# Side-chain changes in a nanobody against a Synechococcus tetratricopeptide repeat protein

The target was a tetratricopeptide repeat protein from Synechococcus sp. PCC 7336.

Target sequence: MSDDEYRRKGELAMRLRRNGDYEAAYHLFVELISRFPQKFGMHLMAGDMADKTNRFEEKEKHFKNASRLYPTHEFASVLYFHALLDNGRKSDAILEMKRFYSVGKPNEYRQLIKDLKEGAIKSESSKKFLLQIEDALNTT

Starting nanobody (VHH): EVQLVESGGGLVQAGESLRLSCAASGSIFPLDIMGWYRQPPGKQREGVAAIALNGSITYAESVKGRFAISKANAKNTVYLQMNSLRPEDTAVYYCKVKLFTLSYWGQGTQVTVSS

Folding the sequences together gives this model.
């Protein structure tokens, strides 16, 4: 019964997302998280729906939970990093990047840094942020 | 992690057609947006066409009626049919996909339209 309800509601939530009904999809994914809190993918989906519905504090929380459930998953880490930046929490974003560097292969993060170096030519805020990242990553 | 493989570029004469394709791999989630950008020589990169997960399509005004975007969902592949090509369509064409809040770019494929 609970497995059948999970499958049915999960399929409905994915259909609502596909059709652009993000508000309804969000509420279903949040319900599924509350009942099945160890389902890694549900936290990512809830975070995505929170983004699409402008729930920025909830987005950060959902991506944080995904990163904690699967600490070596770079995609989840990068989503959490950007959610922190969206909320003005630069120091916490840098700490998450540093955390991931200690446990995983930083492929997406390396591309992010490369893009930031290209942007630093045009912006002092980007240059300052890049220096903070480089300092954090060089600390033993 | 999404990897993109672009193909279909080349050299053609004005009035001819080309079809670009871009195959996406590496994602277990449906891509939110798939589309095409281009960078003409000496100019900034600009949007050309995009198709959303729900099938909604957007075109740049300069290509409306000449270009058609489509996708094959089973293959995670997006296509750009470019008809009635003009010399001003000459550019490097980039595939772009969006997954959640993240964007991924292809390597680019050259399209050259001679008069």
């Amino acid at each position: 019964m609970s497995d059948d309800e999970y499958r049915r509601k999960g399929e409905l939530a994915m259909r609502l997302r596909r059709n652009g009904d993000y508000e309804a999809a969000y509420h279903l994914f949040v319900e599924l998280i509350s009942r099945f809190p160890q389902k890694f993918g549900m936290h990512l989906m809830a975070g995505d729906m929170a983004d699409k519905t402008n729930r920025f504090e909830e987005k950060e929380k959902h991506f944080k939970n995904a990163s904690r459930l699967y600490p070596t998953h770079e995609f989840a880490s990068v989503l959490y990093f950007h959610a922190l930046l969206d909320n003005g929490r630069k120091s916490d974003a840098i700490l998450e990047m540093k955390r991931f560097y200690s446990v995983g292969k930083p492929n997406e993060y390396r591309q992010l840094i490369k893009d930031l170096k290209e942007g630093a030519i045009k912006s002092e805020s980007s240059k300052k942020f890049l220096l903070q990242i480089e300092d954090a990553l060089n600390t033993t | 992690e999404v990897q993109l493989v672009e193909s279909g570029g080349g050299l053609v004469q004005a009035g001819e057609s080309l079809r670009l394709s871009c195959a996406a791999s590496g994602s277990i989630f449906p891509l939110d947006i798939m589309g095409w950008y281009r960078q003409p020589p000496g100019k900034q990169r600009e949007g050309v066409a995009a198709i959303a997960l729900n099938g909604s399509i957007t075109y740049a005004e300069s290509v409306k009626g000449r270009f058609a975007i489509s996708k094959a969902n089973a293959k995670n592949t997006v296509y750009l049919q470019m008809n009635s090509l003009r010399p001003e369509d000459t550019a490097v064409y980039y595939c772009k996909v969006k997954l959640f809040t993240l964007s991924y770019w292809g390597q680019g494929t050259q399209v050259t339209v001679s008069s």

Every structure and outcome described here reflects how a computational model saw the interface, and none was measured in the lab.

## Round 1: N54->D

The binder's N54 (numbering is sequential along each chain) sat in CDR2 and rested against the target's N19. Aspartate kept its size and added a negative charge. The variant came out far behind the starting design in the prediction, so the starting design remained the parent sequence.

The model could not place this variant on the target with confidence, leaving no reliable contacts to compare. This edge of the interface may suit a neutral polar group better than a charged one.

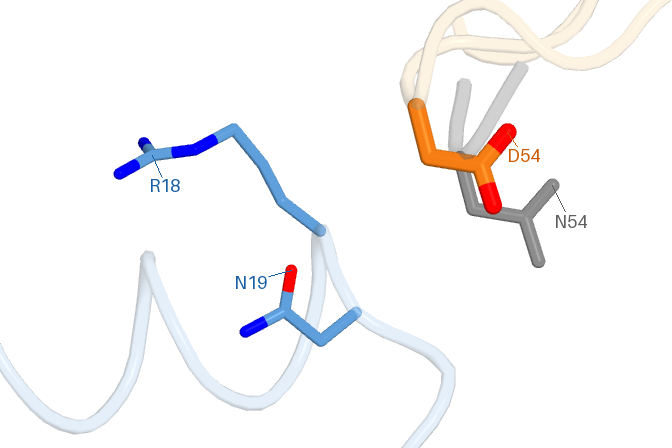
N54->D beside the target's R18 and N19, with the old side chain in gray, the new one in orange and target residues in blue. Throughout, dashed lines are the polar contacts of just the one model drawn; the description keeps to bonds found in a majority of the models.

## Round 2: N54->L

The same CDR2 asparagine, next to the target's N19, became leucine, which is similar in size but nonpolar. The calculation strongly disfavored the change, and N54 stayed.

Again no dependable binding arrangement emerged. Aspartate and leucine both remove the side-chain amide, so asparagine may have been supporting the local shape of the loop. Its contact with the target's N19 did not by itself explain so large an effect.

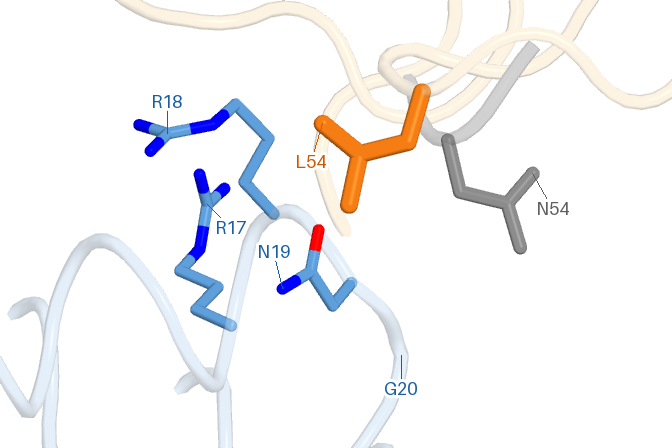
N54->L laid onto the parent's pose, with the target's R17, R18, N19 and G20.

## Round 3: F29->R

In CDR1, the binder's F29 lay against the target's helical residues L44 and M45. With arginine in its place, the design fell far behind the parent sequence in the prediction and was dropped.

The position of the binder became uncertain. Leucine and methionine offer a greasy surface with nothing to balance a charge, so the likely cost was trading a well-matched ring for a group that prefers water.

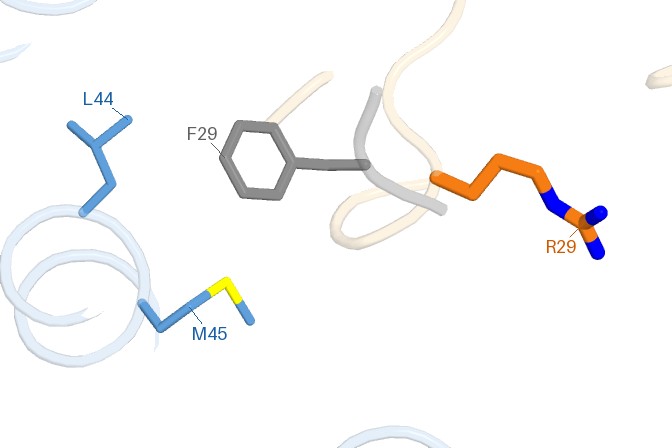
F29->R superimposed on the parent's pose, near the target's L44 and M45.

## Round 4: L99->W

The binder's L99, in CDR3, touched the ring of the target's F75. Tryptophan put a much larger aromatic side chain there. This change was heavily disfavored by the calculation, and leucine was retained.

No trustworthy complex was predicted. One plausible reading is that the space beside the target's F75 fitted leucine closely and could not take a rigid double ring.

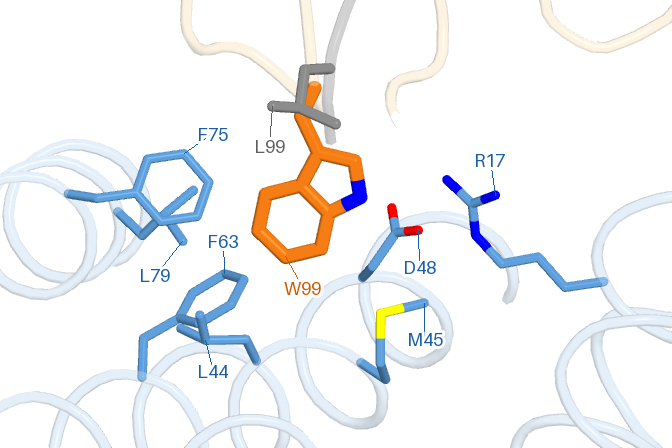
L99->W with nearby target residues, including L44, M45, F75 and L79.

## Round 5: T101->N

T101 in the binder's CDR3 leaned on the target's D51 and was changed to asparagine. The variant came out ahead in the prediction and became the parent sequence.

N101 only grazed the target's D51, L79 and H82, and the binder's N54 lost its contact with the target's N19, which was evidently dispensable. These contacts did not explain the gain. Removing threonine's branch next to the backbone may have let CDR3 settle more comfortably.

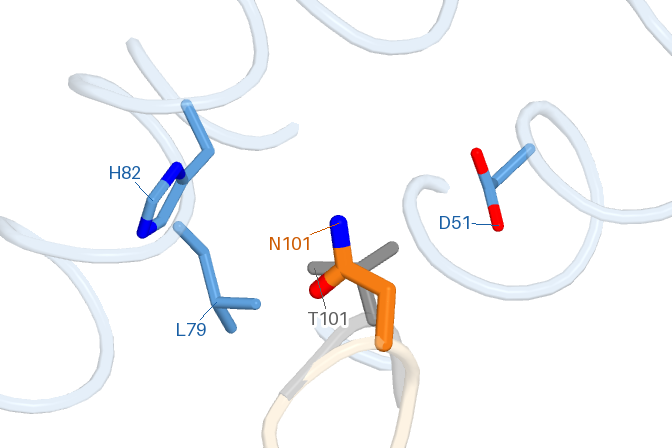
T101->N with the target's D51, L79 and H82.

## Round 6: F29->Y

Tyrosine added a hydroxyl to the binder's F29, the CDR1 ring lying on the target's L44 and M45. The calculation put the variant about level with the parent sequence, and the change was not carried forward.

Y29 covered the same target residues, and the binder's N54 regained its contact with the target's N19. Taken with the arginine result, this suggested that the patch wanted a hydrophobic ring and had room for a hydroxyl without rewarding it.

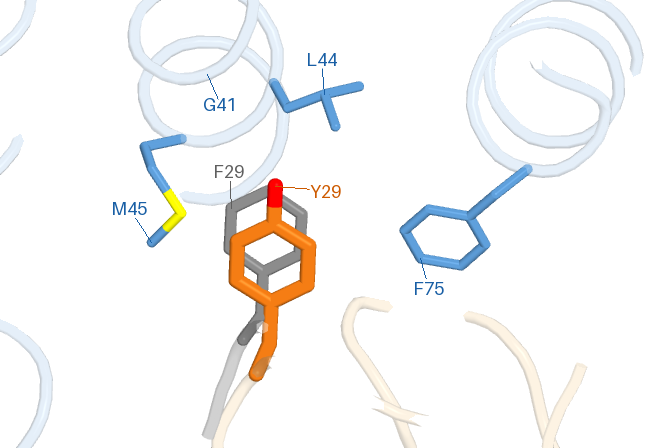
F29->Y with the target's G41, L44, M45 and F75.

## Round 7: F100->Y

The binder's F100, in CDR3, nestled among the target's L44, M45, D48, F63, F75 and L79. Changing it to tyrosine left the design far behind in the prediction, so the parent sequence was kept.

The model no longer settled on a convincing pose. In this mostly nonpolar pocket, a hydroxyl would probably crowd the walls or be buried without a well-placed hydrogen-bond partner.

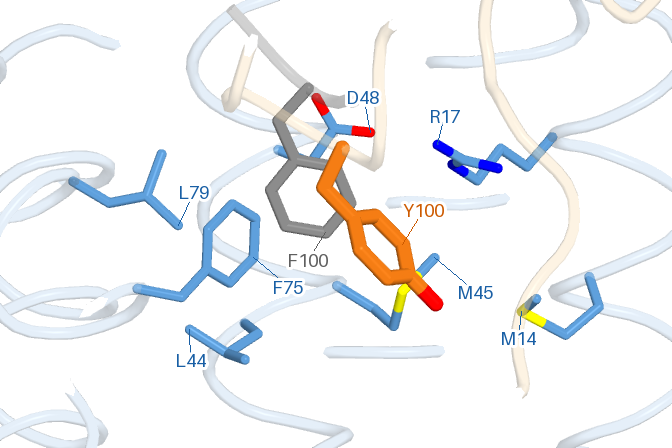
F100->Y laid onto the parent's pose, among target residues including L44, M45, D48, F75 and L79.

## Round 8: I33->V/I57->L

Two conservative changes came together, at the binder's I33 in CDR1 and I57 in CDR2. Neither isoleucine made a consistent contact with the target. The pair was favored by the calculation and joined T101->N in the parent sequence.

V33 and L57 had no steady contact with the target either, so the interface offered no direct explanation. An effect on the binder's own loop packing was possible, but neither change was tested alone and neither could be credited separately.

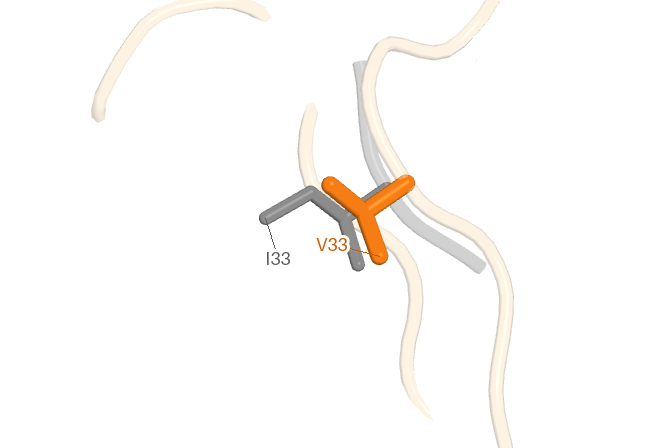
I33->V, with no target residue close enough to be drawn.

## Round 9: L99->F

Phenylalanine replaced the binder's L99, the CDR3 residue against the target's F75. In the prediction, this variant finished far behind the parent sequence and was set aside.

Its placement on the target was unreliable. Two aromatic rings can pack well, but as with tryptophan, a flat and bulkier side chain seemed a poor match for the space leucine had filled.

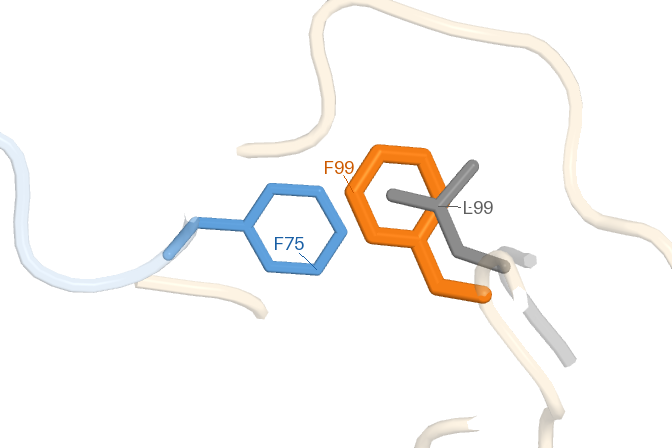
L99->F next to the target's F75.

## Round 10: L99->G

Glycine removed the side chain with which the binder's L99 reached the target's F75. The calculation disfavored this by a wide margin, and L99 again remained.

The model gave no credible docking. Glycine would both leave a gap and loosen the loop. With larger and smaller residues all losing, the position appeared to need hydrophobic bulk of about leucine's size and shape.

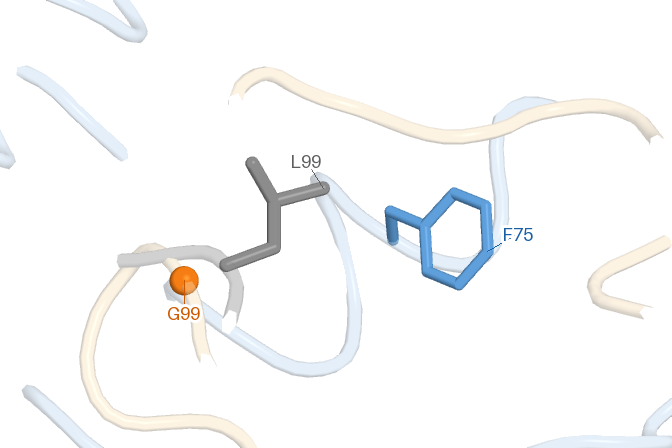
L99->G next to the target's F75.

## Round 11: F100->P

The binder's F100, still in the pocket lined by the target's L44, M45, D48, F63, F75 and L79, became proline. The design came out far behind in the prediction and was discarded.

No new contacts could be assigned with confidence. Proline is too short to fill the space of a phenyl ring and also restricts the backbone, and either effect could have unseated CDR3.

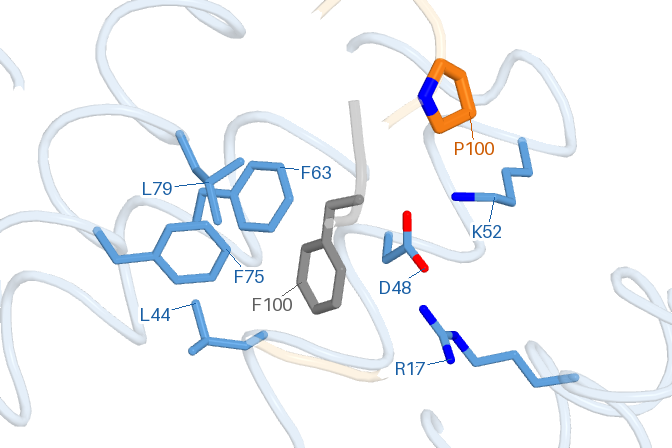
F100->P superimposed on the parent's pose, with target residues including L44, D48, F63, F75 and L79.

## Round 12: L102->V

Further along CDR3, the binder's L102 sat against F75, V78 and L79 on a target helix. Valine kept the position hydrophobic but shortened it by a carbon. The change was strongly disfavored by the calculation, leaving the parent sequence as it was.

The predicted complex was too uncertain to interpret. Valine branches closer to the backbone and probably could not reach across the same patch, suggesting that length mattered as well as hydrophobicity.

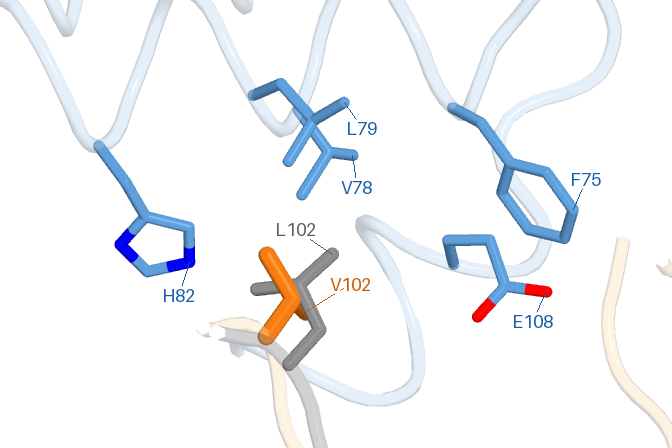
L102->V with the target's F75, V78, L79, H82 and E108.

## Round 13: F100->Q

Glutamine, flexible and polar, replaced the binder's F100 in the pocket between the target's L44 and M45 on one helix and F75 and L79 on another. The prediction placed it far behind the parent sequence, and F100 was retained.

Once more the binder had no well-defined position. An amide is costly to bury among nonpolar side chains. Together with tyrosine and proline, this pointed to a pocket selective for a large, wholly nonpolar side chain.

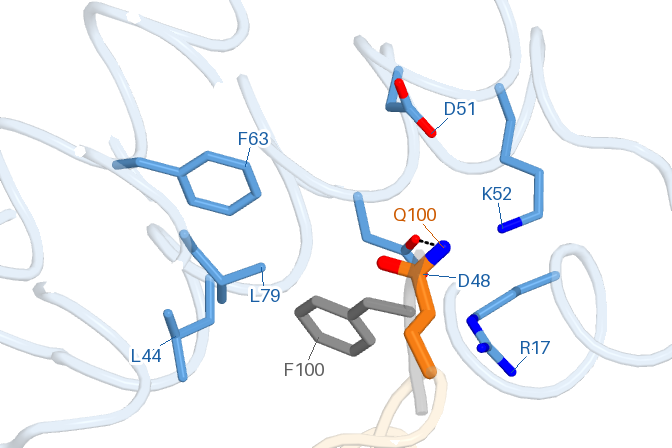
F100->Q with target residues including L44, D48, D51, F63 and L79.

## Round 14: L53->V/F100->Y

This round shortened the binder's L53, which lay along the target's R18 from CDR2, and put tyrosine in place of F100 in its largely hydrophobic pocket. The calculation heavily disfavored the pair, and neither change was kept.

The model found no pose it could support. F100->Y had already lost badly in an earlier parent and could account for the result, so the effect of L53->V remained unknown.

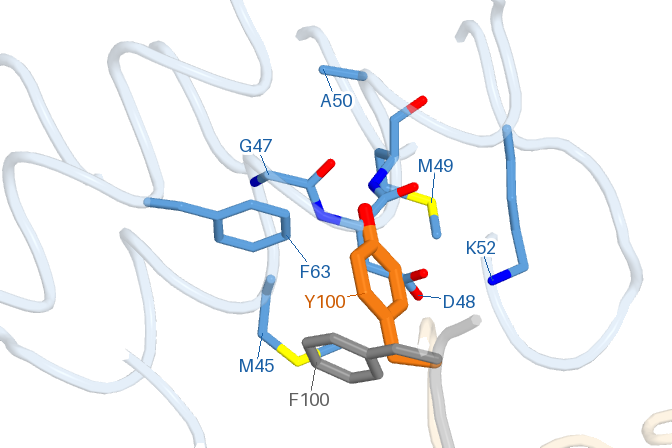
F100->Y laid onto the parent's pose, with target residues including M45, D48, K52 and F63.

## Round 15: P30->E

In the parent sequence, P30 of CDR1 touched the target's M14. Glutamate replaced its compact ring with a longer, negatively charged side chain. This variant came out ahead in the prediction and was carried forward.

E30 formed a salt bridge with the target's R18 and a backbone hydrogen bond with its R17. The binder's D32 also recovered a salt bridge to the target's K52, seen in the starting design, while F100 lost touch with the target's F63. The gain plausibly came from putting an acid beside two arginines, although releasing proline's backbone constraint may also have helped.

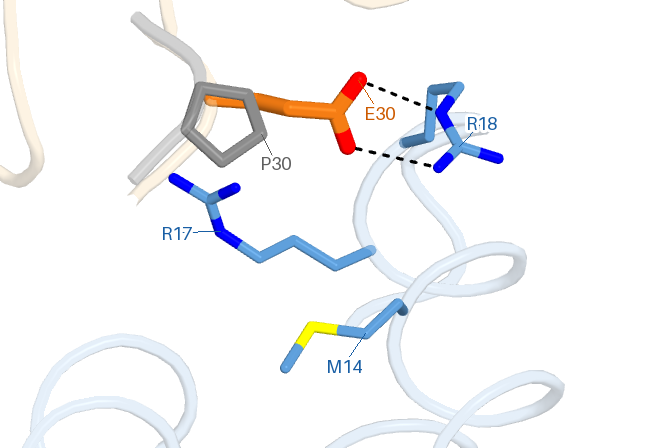
P30->E with the target's M14, R17 and R18.

## Combined changes: P30->E/I33->V/I57->L/T101->N

The best design overall carried these four changes. It came out far ahead of the starting design in the prediction, and its interface was modelled with confidence.

Final nanobody: EVQLVESGGGLVQAGESLRLSCAASGSIFELDVMGWYRQPPGKQREGVAAIALNGSLTYAESVKGRFAISKANAKNTVYLQMNSLRPEDTAVYYCKVKLFNLSYWGQGTQVTVSS

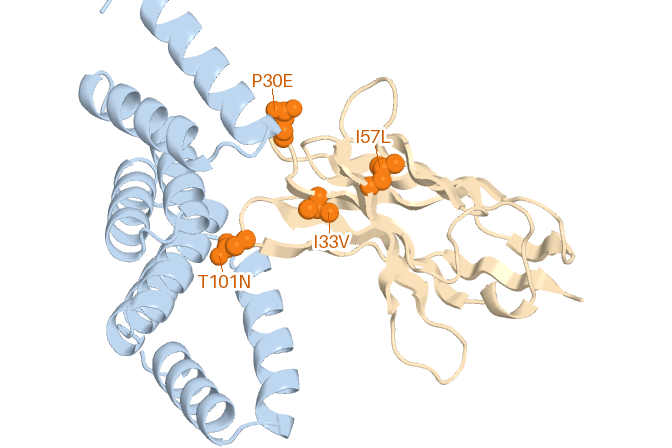
The whole final complex, with the target in pale blue, the binder in pale orange and the side chains that differ from the start as orange spheres.

## What the predictions favored against this target

The predictions favored a closely fitted hydrophobic core built mainly from CDR3. The binder's F100 sat among the target's L44, M45, D48, F75 and L79. Beside it, leucine at binder position 99 met the target's F75, and leucine at 102 spanned F75, V78 and L79. Binder position 29 covered the target's L44 and M45 about equally well with phenylalanine or tyrosine.

Around that core, the favored design offered acidic CDR1 side chains to basic target residues, with E30 pairing with R18 and D32 with R17 and K52. The binder's L53 rested on the target's R18, and its Y104 and E1 hydrogen-bonded to the target's E108. Of these outer positions, only 30 was tested alone.

The calculation favored asparagine over threonine at 101, and V33 with L57 as a pair, for reasons the contacts did not reveal. The binder changes it argued against were aspartate or leucine at 54, arginine at 29, aromatic rings or glycine at 99, shortening L102 to valine, and every tested replacement of F100, even one that added only a hydroxyl.